# Nanobody substitutions at the pocket of an Acidobacteriota esterase

A serine in the classic G-x-S-x-G motif of serine hydrolases marked the site on the target, an esterase from Acidobacteriota. Variants of a nanobody (VHH) binder were each ranked against the best design so far, called the parent sequence. All structures and effects on binding were computed predictions, not measurements.

Target sequence: MITRVLYLHGFASSPQSGKGQFFTERFAEVGIPVVTPDLNAPDFGTLTVTRMLDEVGSVIAQGPPGPVVLMGSSMGGFVAWNAAARLAPVLPHHPIAKLVLLAPAVLFGHDRRDDFGPGVVDEWERAGTREFFHYGENRPRHLHFEFYRDAMTYHADQAVVHQPTLIFQGMQDEVVKPQGVIEFCQGRPNVSLRLLQDGHQLLGHLDQMWHETRTFLGC

Starting binder: QVQLVESGGGMVQPGGSLRLSCAASGFTFSNYPMSWVRRAPGKGPEWVSTISSVGGRTSYADSVKGRFTISRDNAKNTLYLQMNSLKPEDTALYYCTALKGRDGGVFVPQEVYWGQGTQVTVSS

The two are predicted to dock like this:
């Protein structure tokens, strides 16, 4: 029996995201608690993927023993995938049973200079910080360059994940390209991919994703 | 071909009020959060306020909270800043900015479009 779902929010988002709230309400109706760690904590300005993974591990270990599900959106999907690979061997009383990923940023740890355009990553490194709009705080925030450097040490396509995984991906996603997710899923018998006629937010298909998630999880 | 044109600046005495407007064109205004940023003499840019794309969330710098109100009219493609209880330290060139990027779920570059600014001067 699944004891908890951890919902992992995306980059510059927060535990109060609309998708996180939707799933929290739906899981409550079937008696499954959802935990939504604030992956920005303690400070967005010094965020790293390593720190987010440490936080996920702590949150799992501090809860009741038994199987957990990791659910993650965008960057949170990348974190969930890497958490499954890296944390499962060190959590014997809290097995990570399944993953449910929403528009996961599977190439997040690859060198993304081309995504930023000429000179932008070099200037971020030179200046030490770069301004990003934080959607969770509804304001601009500065983020240290170490985030970029740390993220490149995590390669989702090289991580070994055996857990059954359900992925939803929008075909009109202009942020996480659908072709990259399709290619990521090839050759992975543990991964089920659902392609939707939707954008990056997947807001046109919340009820469908919930129905399919219930079936996948057996709840 | 994004254009942001600010207006409504001027001279006002301390304690006075001004209302700034920003006319937007060349993009789908209702898809983007909008901000006001100001640059005081001899200082770098300072974020003032942001409003979400449909107007449901507003945020303010501590220095203006309670005195300034951001609003938008998506039917008119116009951003507003109502400035009350103005102080000499509010003297600055005020810029309207638009953030290209509709969600924060993925770490990607964000483009910011700027207007040319409108001058606000608060002096006795």
């Amino acid at each position: 029996m699944i004891t908890r779902v951890l919902y992992l929010h995306g980059f510059a988002s927060s535990p109060q995201s609309g998708k996180g709230q939707f799933f929290t309400e739906r899981f409550a109706e079937v008696g499954i608690p959802v935990v939504t760690p604030d992956l920005n904590a303690p400070d967005f300005g010094t965020l790293t993927v390593t720190r987010m993974l440490d936080e996920v591990g702590s949150v799992i270990a501090q809860g009741p023993p038994g199987p957990v599900v990791l659910m993650g959106s965008s960057m949170g999907g990348f974190v969930a995938w890497n958490a499954a690979a890296r944390l499962a061997p060190v959590l014997p009383h809290h097995p990570i049973a399944k993953l449910v990923l929403l528009a996961p940023a599977v190439l997040f740890g690859h060198d993304r200079r081309d995504d930023f355009g000429p000179g932008v990553v070099d200037e971020w490194e030179r200046a030490g910080t770069r301004e990003f709009f934080h959607y969770g705080e509804n304001r601009p925030r500065h983020l240290h360059f170490e985030f970029y450097r740390d993220a490149m040490t995590y390669h989702a396509d090289q991580a070994v994940v055996h857990q059954p995984t359900l992925i939803f991906q929008g075909m009109q996603d202009e942020v996480v390209k659908p072709q990259g997710v399709i290619e990521f899923c090839q050759g992975r018998p543990n991964v089920s991919l659902r392609l939707l006629q939707d954008g990056h937010q997947l807001l046109g298909h919340l009820d469908q994703m919930w129905h399919e998630t219930r079936t996948f999880l057996g709840c | 071909q994004v254009q942001l044109v600010e207006s409504g600046g001027g001279m006002v005495q301390p304690g006075g009020s001004l209302r700034l407007s920003c006319a937007a064109s060349g993009f789908t205004f209702s898809n983007y959060p909008m901000s006001w940023v100001r640059r005081a003499p001899g200082k770098g840019p300072e974020w003032v306020s942001t409003i979400s794309s449909v107007g449901g969330r507003t945020s303010y710098a501590d220095s203006v909270k309670g005195r300034f109100t951001i609003s938008r009219d998506n039917a008119k493609n116009t951003l507003y800043l109502q400035m009350n209880s103005l102080k000499p330290e509010d003297t600055a060139l005020y810029y309207c900015t638009a953030l290209k990027g509709r969600d924060g779920g993925v770490f990607v570059p964000q483009e910011v479009y700027w207007g040319q600014g409108t001058q606000v001067t608060v002096s006795s």

Numbering is sequential along each chain and follows no antibody scheme. In the starting model, the binder's CDR3 reached into the pocket around target S74, while CDR2 and framework W47 lay along target residues 133–140.

## Trial 1: D103→T/G105→S/F107→Y

When D103→T/G105→S/F107→Y was introduced into the starting binder, predicted binding weakened. Binder D103 had hydrogen-bonded to target Q201, the G105 backbone had bonded to target F11, S74 and M75, and F107 had occupied an aromatic pocket. The variant could not be placed reliably, so no single substitution could be blamed.

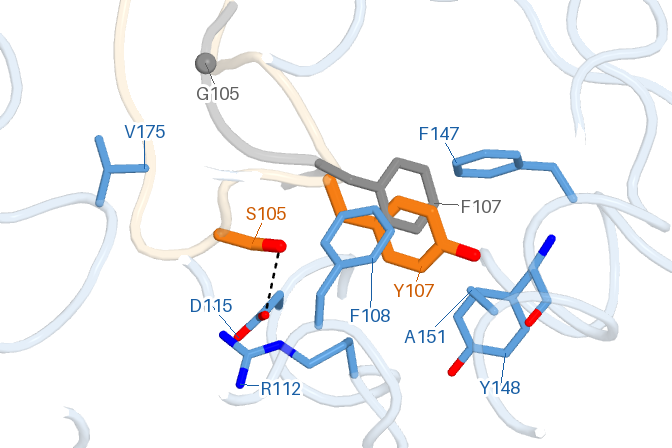
F107→Y and G105→S near target F108, R112 and F147, with old side chains gray, new ones orange and target residues blue. Each close-up shows one of several predicted models, with close polar atoms joined by dashes; a bond that most other predictions lack is treated as absent in the text.

## Trial 2: S59→T/R102→A/V106→T

Our calculations indicated that S59→T/R102→A/V106→T favored complex formation, and this became the parent sequence. Binder T59 kept serine's hydroxyl and its hydrogen bonds to target N138, while nearby R57 gained packing against target E137. In CDR3, A102 remained peripheral, and T106 gave up valine's close fit around target S74, V175 and H200. These contacts did not readily explain the gain.

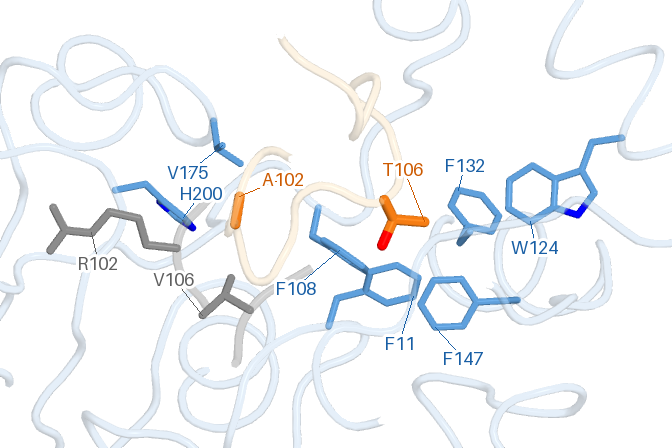
V106→T and R102→A near target F11, F108 and V175, with the old binder overlaid on the new pose.

## Trial 3: G101→A/A102→P

The binder was changed by G101→A/A102→P, with essentially no net effect on predicted binding. Binder G101 had only grazed target Y135, whereas A101 formed a backbone hydrogen bond to it. Position 102 stayed marginal as proline, and the parent sequence was retained.

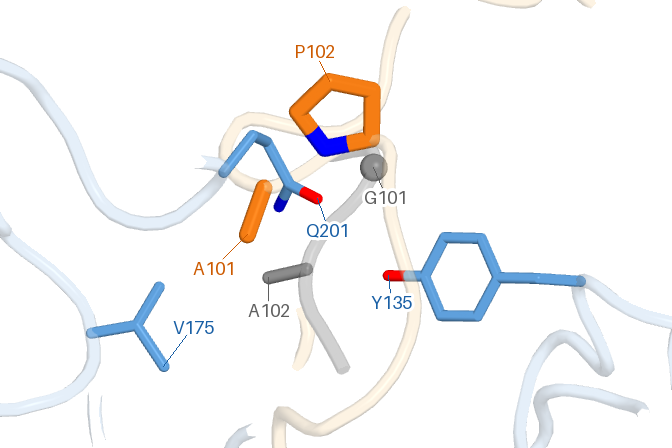
G101→A and A102→P near target Y135, V175 and Q201, with the old binder overlaid on the new pose.

## Trial 4: T59→L/F107→M

Judged against the parent sequence, the T59→L/F107→M variant's modelled hold was far looser. No dependable pose emerged. Leucine lacked the hydroxyl that binder T59 had offered target N138, and methionine replaced the ring lodged among target F108, F116 and W124. Either could have contributed.

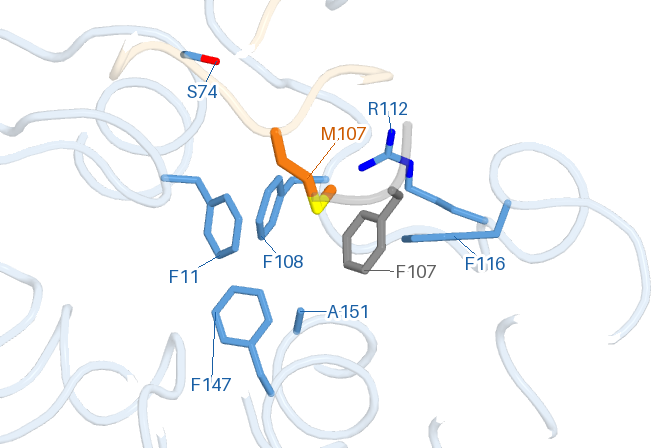
F107→M near target F108, F116 and F147, with the variant overlaid on the earlier pose.

## Trial 5: T59→Q/V108→R/V112→R

Introducing T59→Q/V108→R/V112→R weakened predicted binding. Binder Q59 still touched target N138 but lost threonine's hydrogen bonds, and binder R57 lost its packing against target E137 and N138. In CDR3, R108 gained bonds to the backbone of target E174 and V175, while the new arginine at 112 merely brushed target F133. The CDR2 losses may have outweighed these additions.

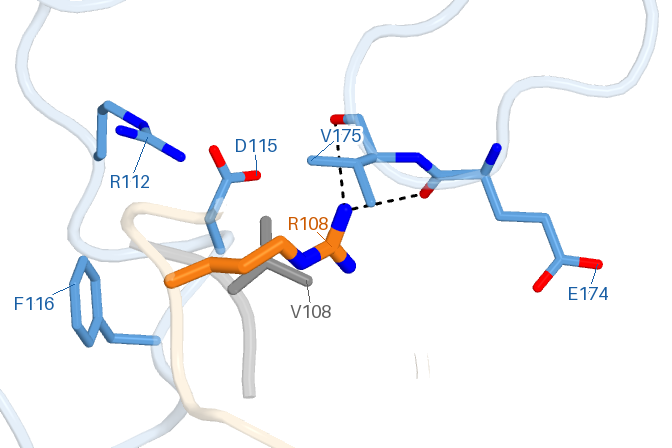
V108→R near target D115, E174 and V175.

## Trial 6: R57→S/G104→S

Calculations indicated that R57→S/G104→S disfavored complex formation, and the binder's placement became uncertain. Serine was probably too short to reproduce binder R57's bonds to the backbone of target G136 and E137. A side chain at binder 104, close to target F11 and S74, may also have crowded the pocket.

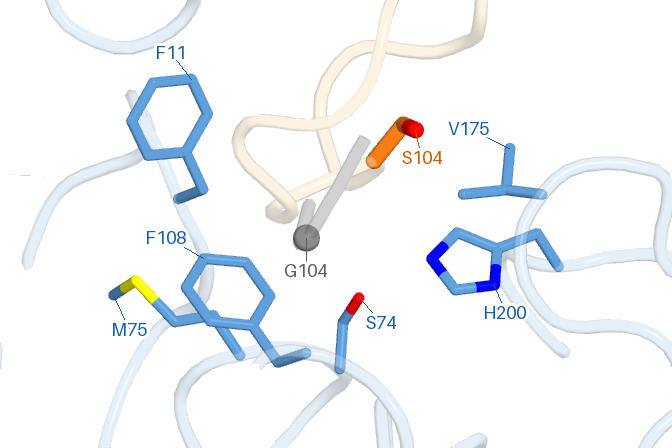
G104→S near target F11, S74 and H200, with the variant overlaid on the earlier pose.

## Trial 7: G105→L

The binder received G105→L alone, and predicted binding was impaired. Glycine had lightly touched target F11 in the parent sequence, whereas leucine rested against target S74. A bulky hydrocarbon may have suited this polar spot poorly, or the loop may have needed glycine's backbone freedom.

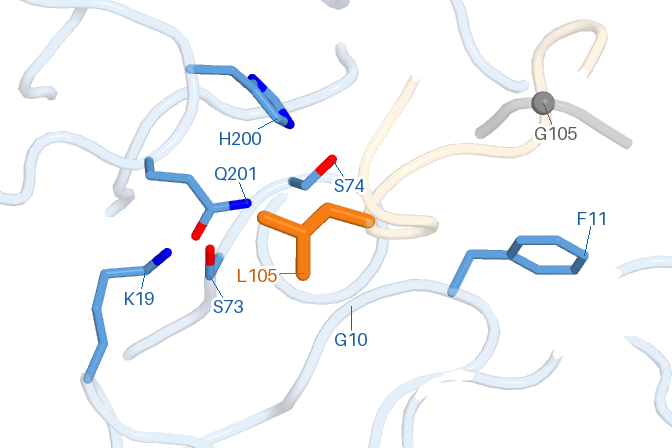
G105→L near target F11, S74 and H200, with the old binder overlaid on the new pose.

## Trial 8: T59→S/K100→F/V112→Y

Compared with the parent sequence, T59→S/K100→F/V112→Y had a much looser predicted hold and no reliable pose. Serine at binder 59 had bonded to target N138 in the starting design, and binder K100 and V112 had made little or no contact. The earlier contacts therefore left the loss unexplained.

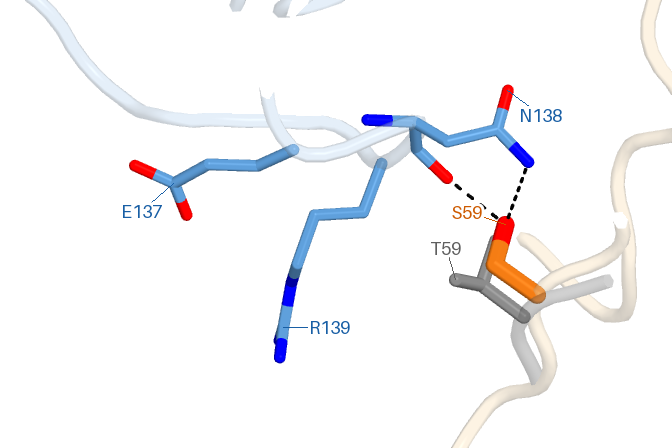
T59→S beside target E137, N138 and R139.

## Trial 9: T50→Y/T59→L

With T50→Y/T59→L introduced, computed binding was greatly weakened. Both CDR2 threonines had engaged target N138, and T50 had also lain against target F133. The variant had no trustworthy pose, but larger side chains plausibly obstructed this close approach.

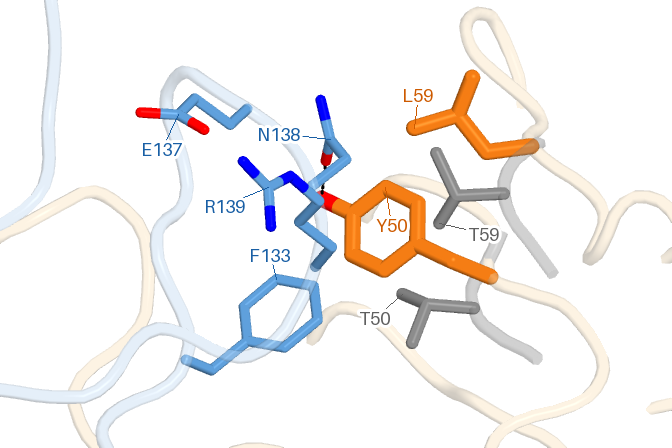
T50→Y and T59→L beside target F133 and N138.

## Trial 10: T59→Q/L99→Y

Our calculations indicated that T59→Q/L99→Y strongly disfavored the complex, leaving its geometry unresolved. Glutamine had already failed to hydrogen-bond to target N138 in trial 5. Tyrosine may additionally have been too large for binder L99's place against target F133 and Y135.

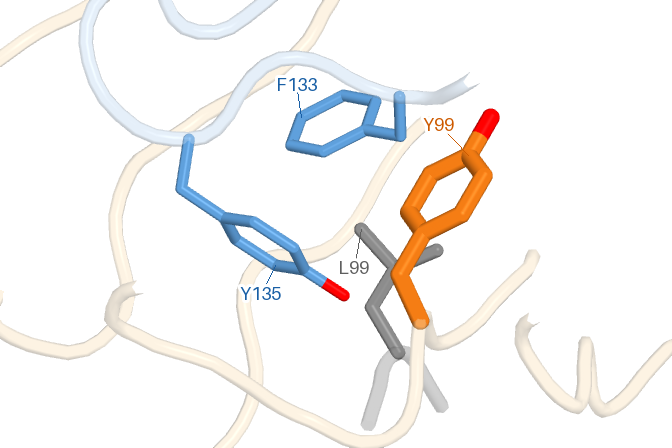
L99→Y beside target F133 and Y135.

## Trial 11: F107→L/V108→I

The binder was changed by F107→L/V108→I. A large enhancement of predicted binding followed, and both substitutions were carried forward. Binder L107 kept phenylalanine's contacts with target F108, F116, W124 and F147, lost Y148, and added F11, F132 and a backbone hydrogen bond to target R112. Binder I108 settled against target V175, which valine had only skimmed, and binder D103 gained a backbone bond to target Q201. The smaller leucine may have seated the loop better, although the two substitutions were not separated.

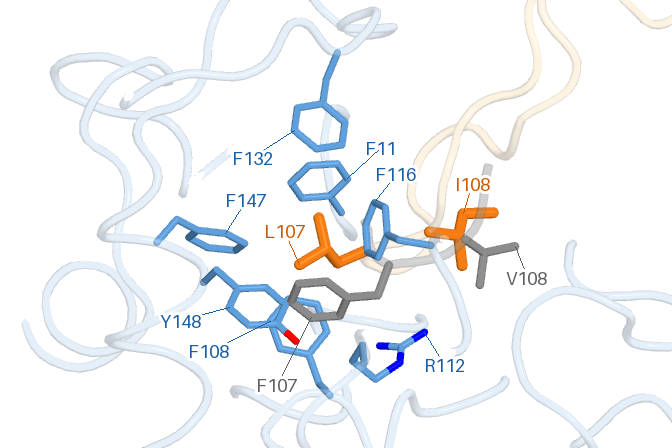
F107→L and V108→I among target F11, F108, R112, F116 and F132.

## Trial 12: P33→I

Judged against the parent sequence, the P33→I variant's predicted hold was firmer, and it became the new parent. This CDR1 position contacted target F133 and Y135 both before and after, while binder D103 lost its packing against Y135. Isoleucine may have covered the two rings better or relaxed the backbone; the contacts alone did not settle it.

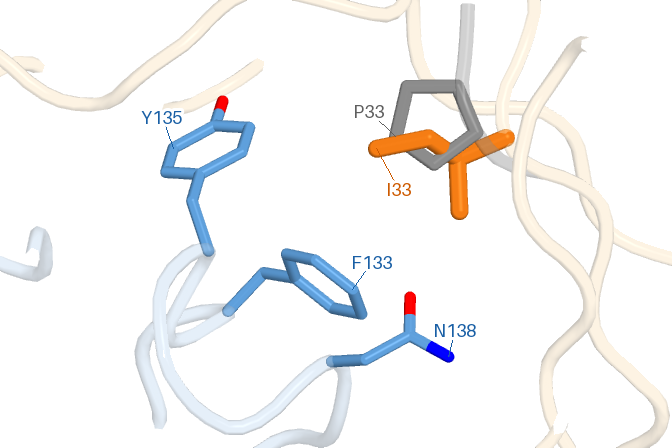
P33→I beside target F133, Y135 and N138.

## Trial 13: R57→T/T59→E/L99→M

When R57→T/T59→E/L99→M was introduced, predicted binding fell sharply. Binder T57 and E59 both touched target N138, but the hydrogen bonds to target G136 and N138 were gone. Binder M99 preserved leucine's contacts with target F133 and Y135, making the lost CDR2 bonds the likelier cause.

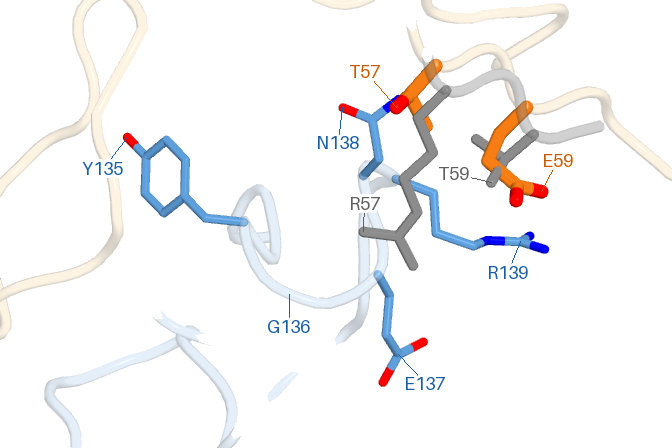
R57→T and T59→E along target G136, E137 and N138.

## Trial 14: L107→N

By our calculations, L107→N disfavored complex formation. Asparagine hydrogen-bonded to target R112 but lost leucine's contacts with target F116, W124 and F147. Binder Q110 also lost its bond to the backbone of target F133, although I108 gained some packing. A polar amide appeared to be a poor match for this aromatic pocket.

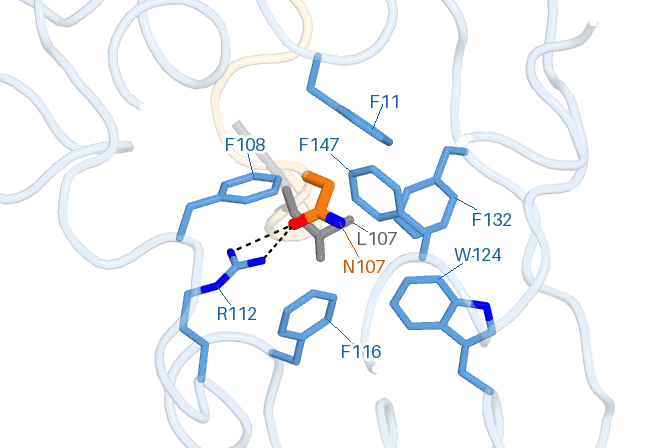
L107→N among target R112, F116, W124 and F147.

## Trial 15: I33→F/T58→F

The substitutions I33→F/T58→F had about no net effect on predicted binding and were not kept. Binder F33 retained target F133 and Y135 and also reached N138, which binder 58 only grazed before and after. New hydrogen bonds from binder T50, R57 and K100 brought no evident advantage.

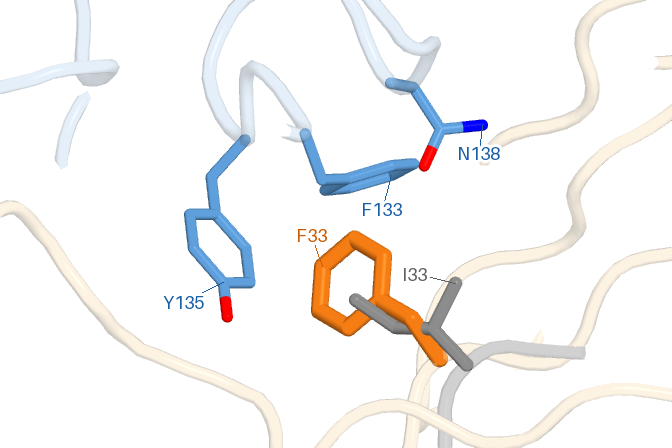
I33→F beside target F133, Y135 and N138.

## Trial 16: T58→I

The T58→I variant's modelled hold was neither clearly firmer nor looser, so the parent sequence stayed. Like threonine, isoleucine made only glancing contact with target N138, consistent with a tolerant position at the interface's edge.

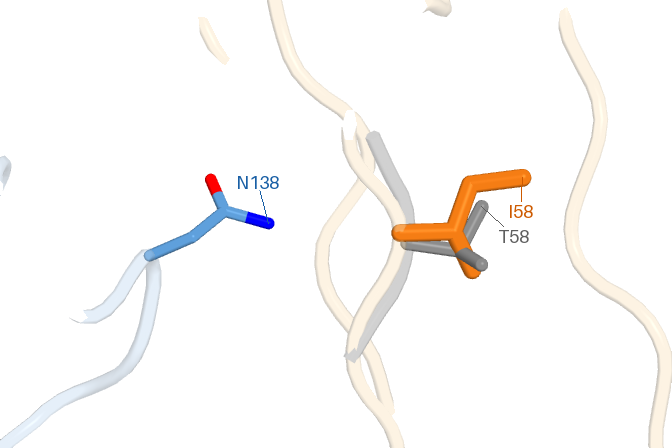
T58→I beside target N138.

## Trial 17: L99→F/I108→F

Introducing L99→F/I108→F greatly weakened predicted binding. Binder F99 kept target F133 but lost Y135. The ring at binder 108 reached beyond target V175 to R112 and D115, while binder L107 lost its backbone bond to target R112. One or both rings may have pushed CDR3 out of position.

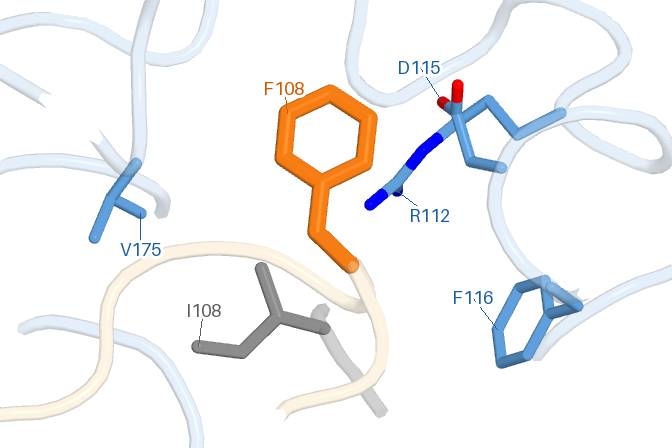
I108→F near target R112, D115 and V175.

## What the predictions favored

The best design came from trial 12 and carried P33→I/S59→T/R102→A/V106→T/F107→L/V108→I. Its interface was confidently modelled, and its predicted binding was far better than the starting binder's.

Final binder: QVQLVESGGGMVQPGGSLRLSCAASGFTFSNYIMSWVRRAPGKGPEWVSTISSVGGRTTYADSVKGRFTISRDNAKNTLYLQMNSLKPEDTALYYCTALKGADGGTLIPQEVYWGQGTQVTVSS

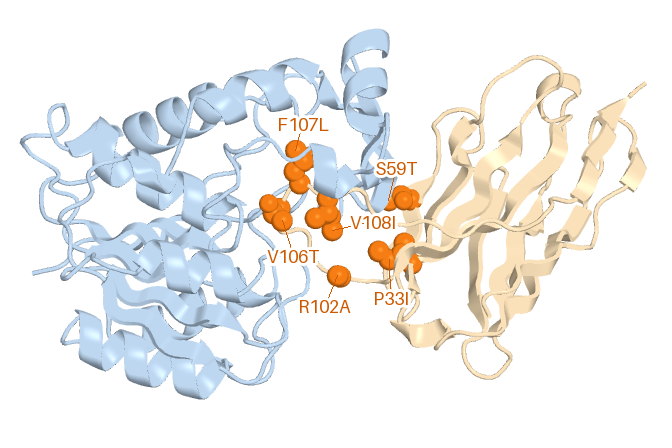
The final complex, with the target pale blue, the binder pale orange and side chains that differ from the start as orange spheres.

In the pocket, the predictions favored a compact, largely hydrophobic CDR3 tip: glycine at binder 105, its backbone bonded to target F11, S74 and M75; leucine at 107 among the aromatic rings; and isoleucine at 108 against target V175. Target F133 and Y135 were best covered by leucine at binder 99 and isoleucine or phenylalanine at 33. Along target G136–N138, the preference was for hydrogen bonding from binder R57 and a small hydroxyl side chain at 59. Binder W47, P109 and Q110 also supported the interface but were never varied.

The predictions argued against bulk at binder 105 and a polar amide at 107. Variants with longer side chains at 59, shorter ones at 57, or aromatics at 50, 99 or 108 also fared worse, although those substitutions were tested only in combination.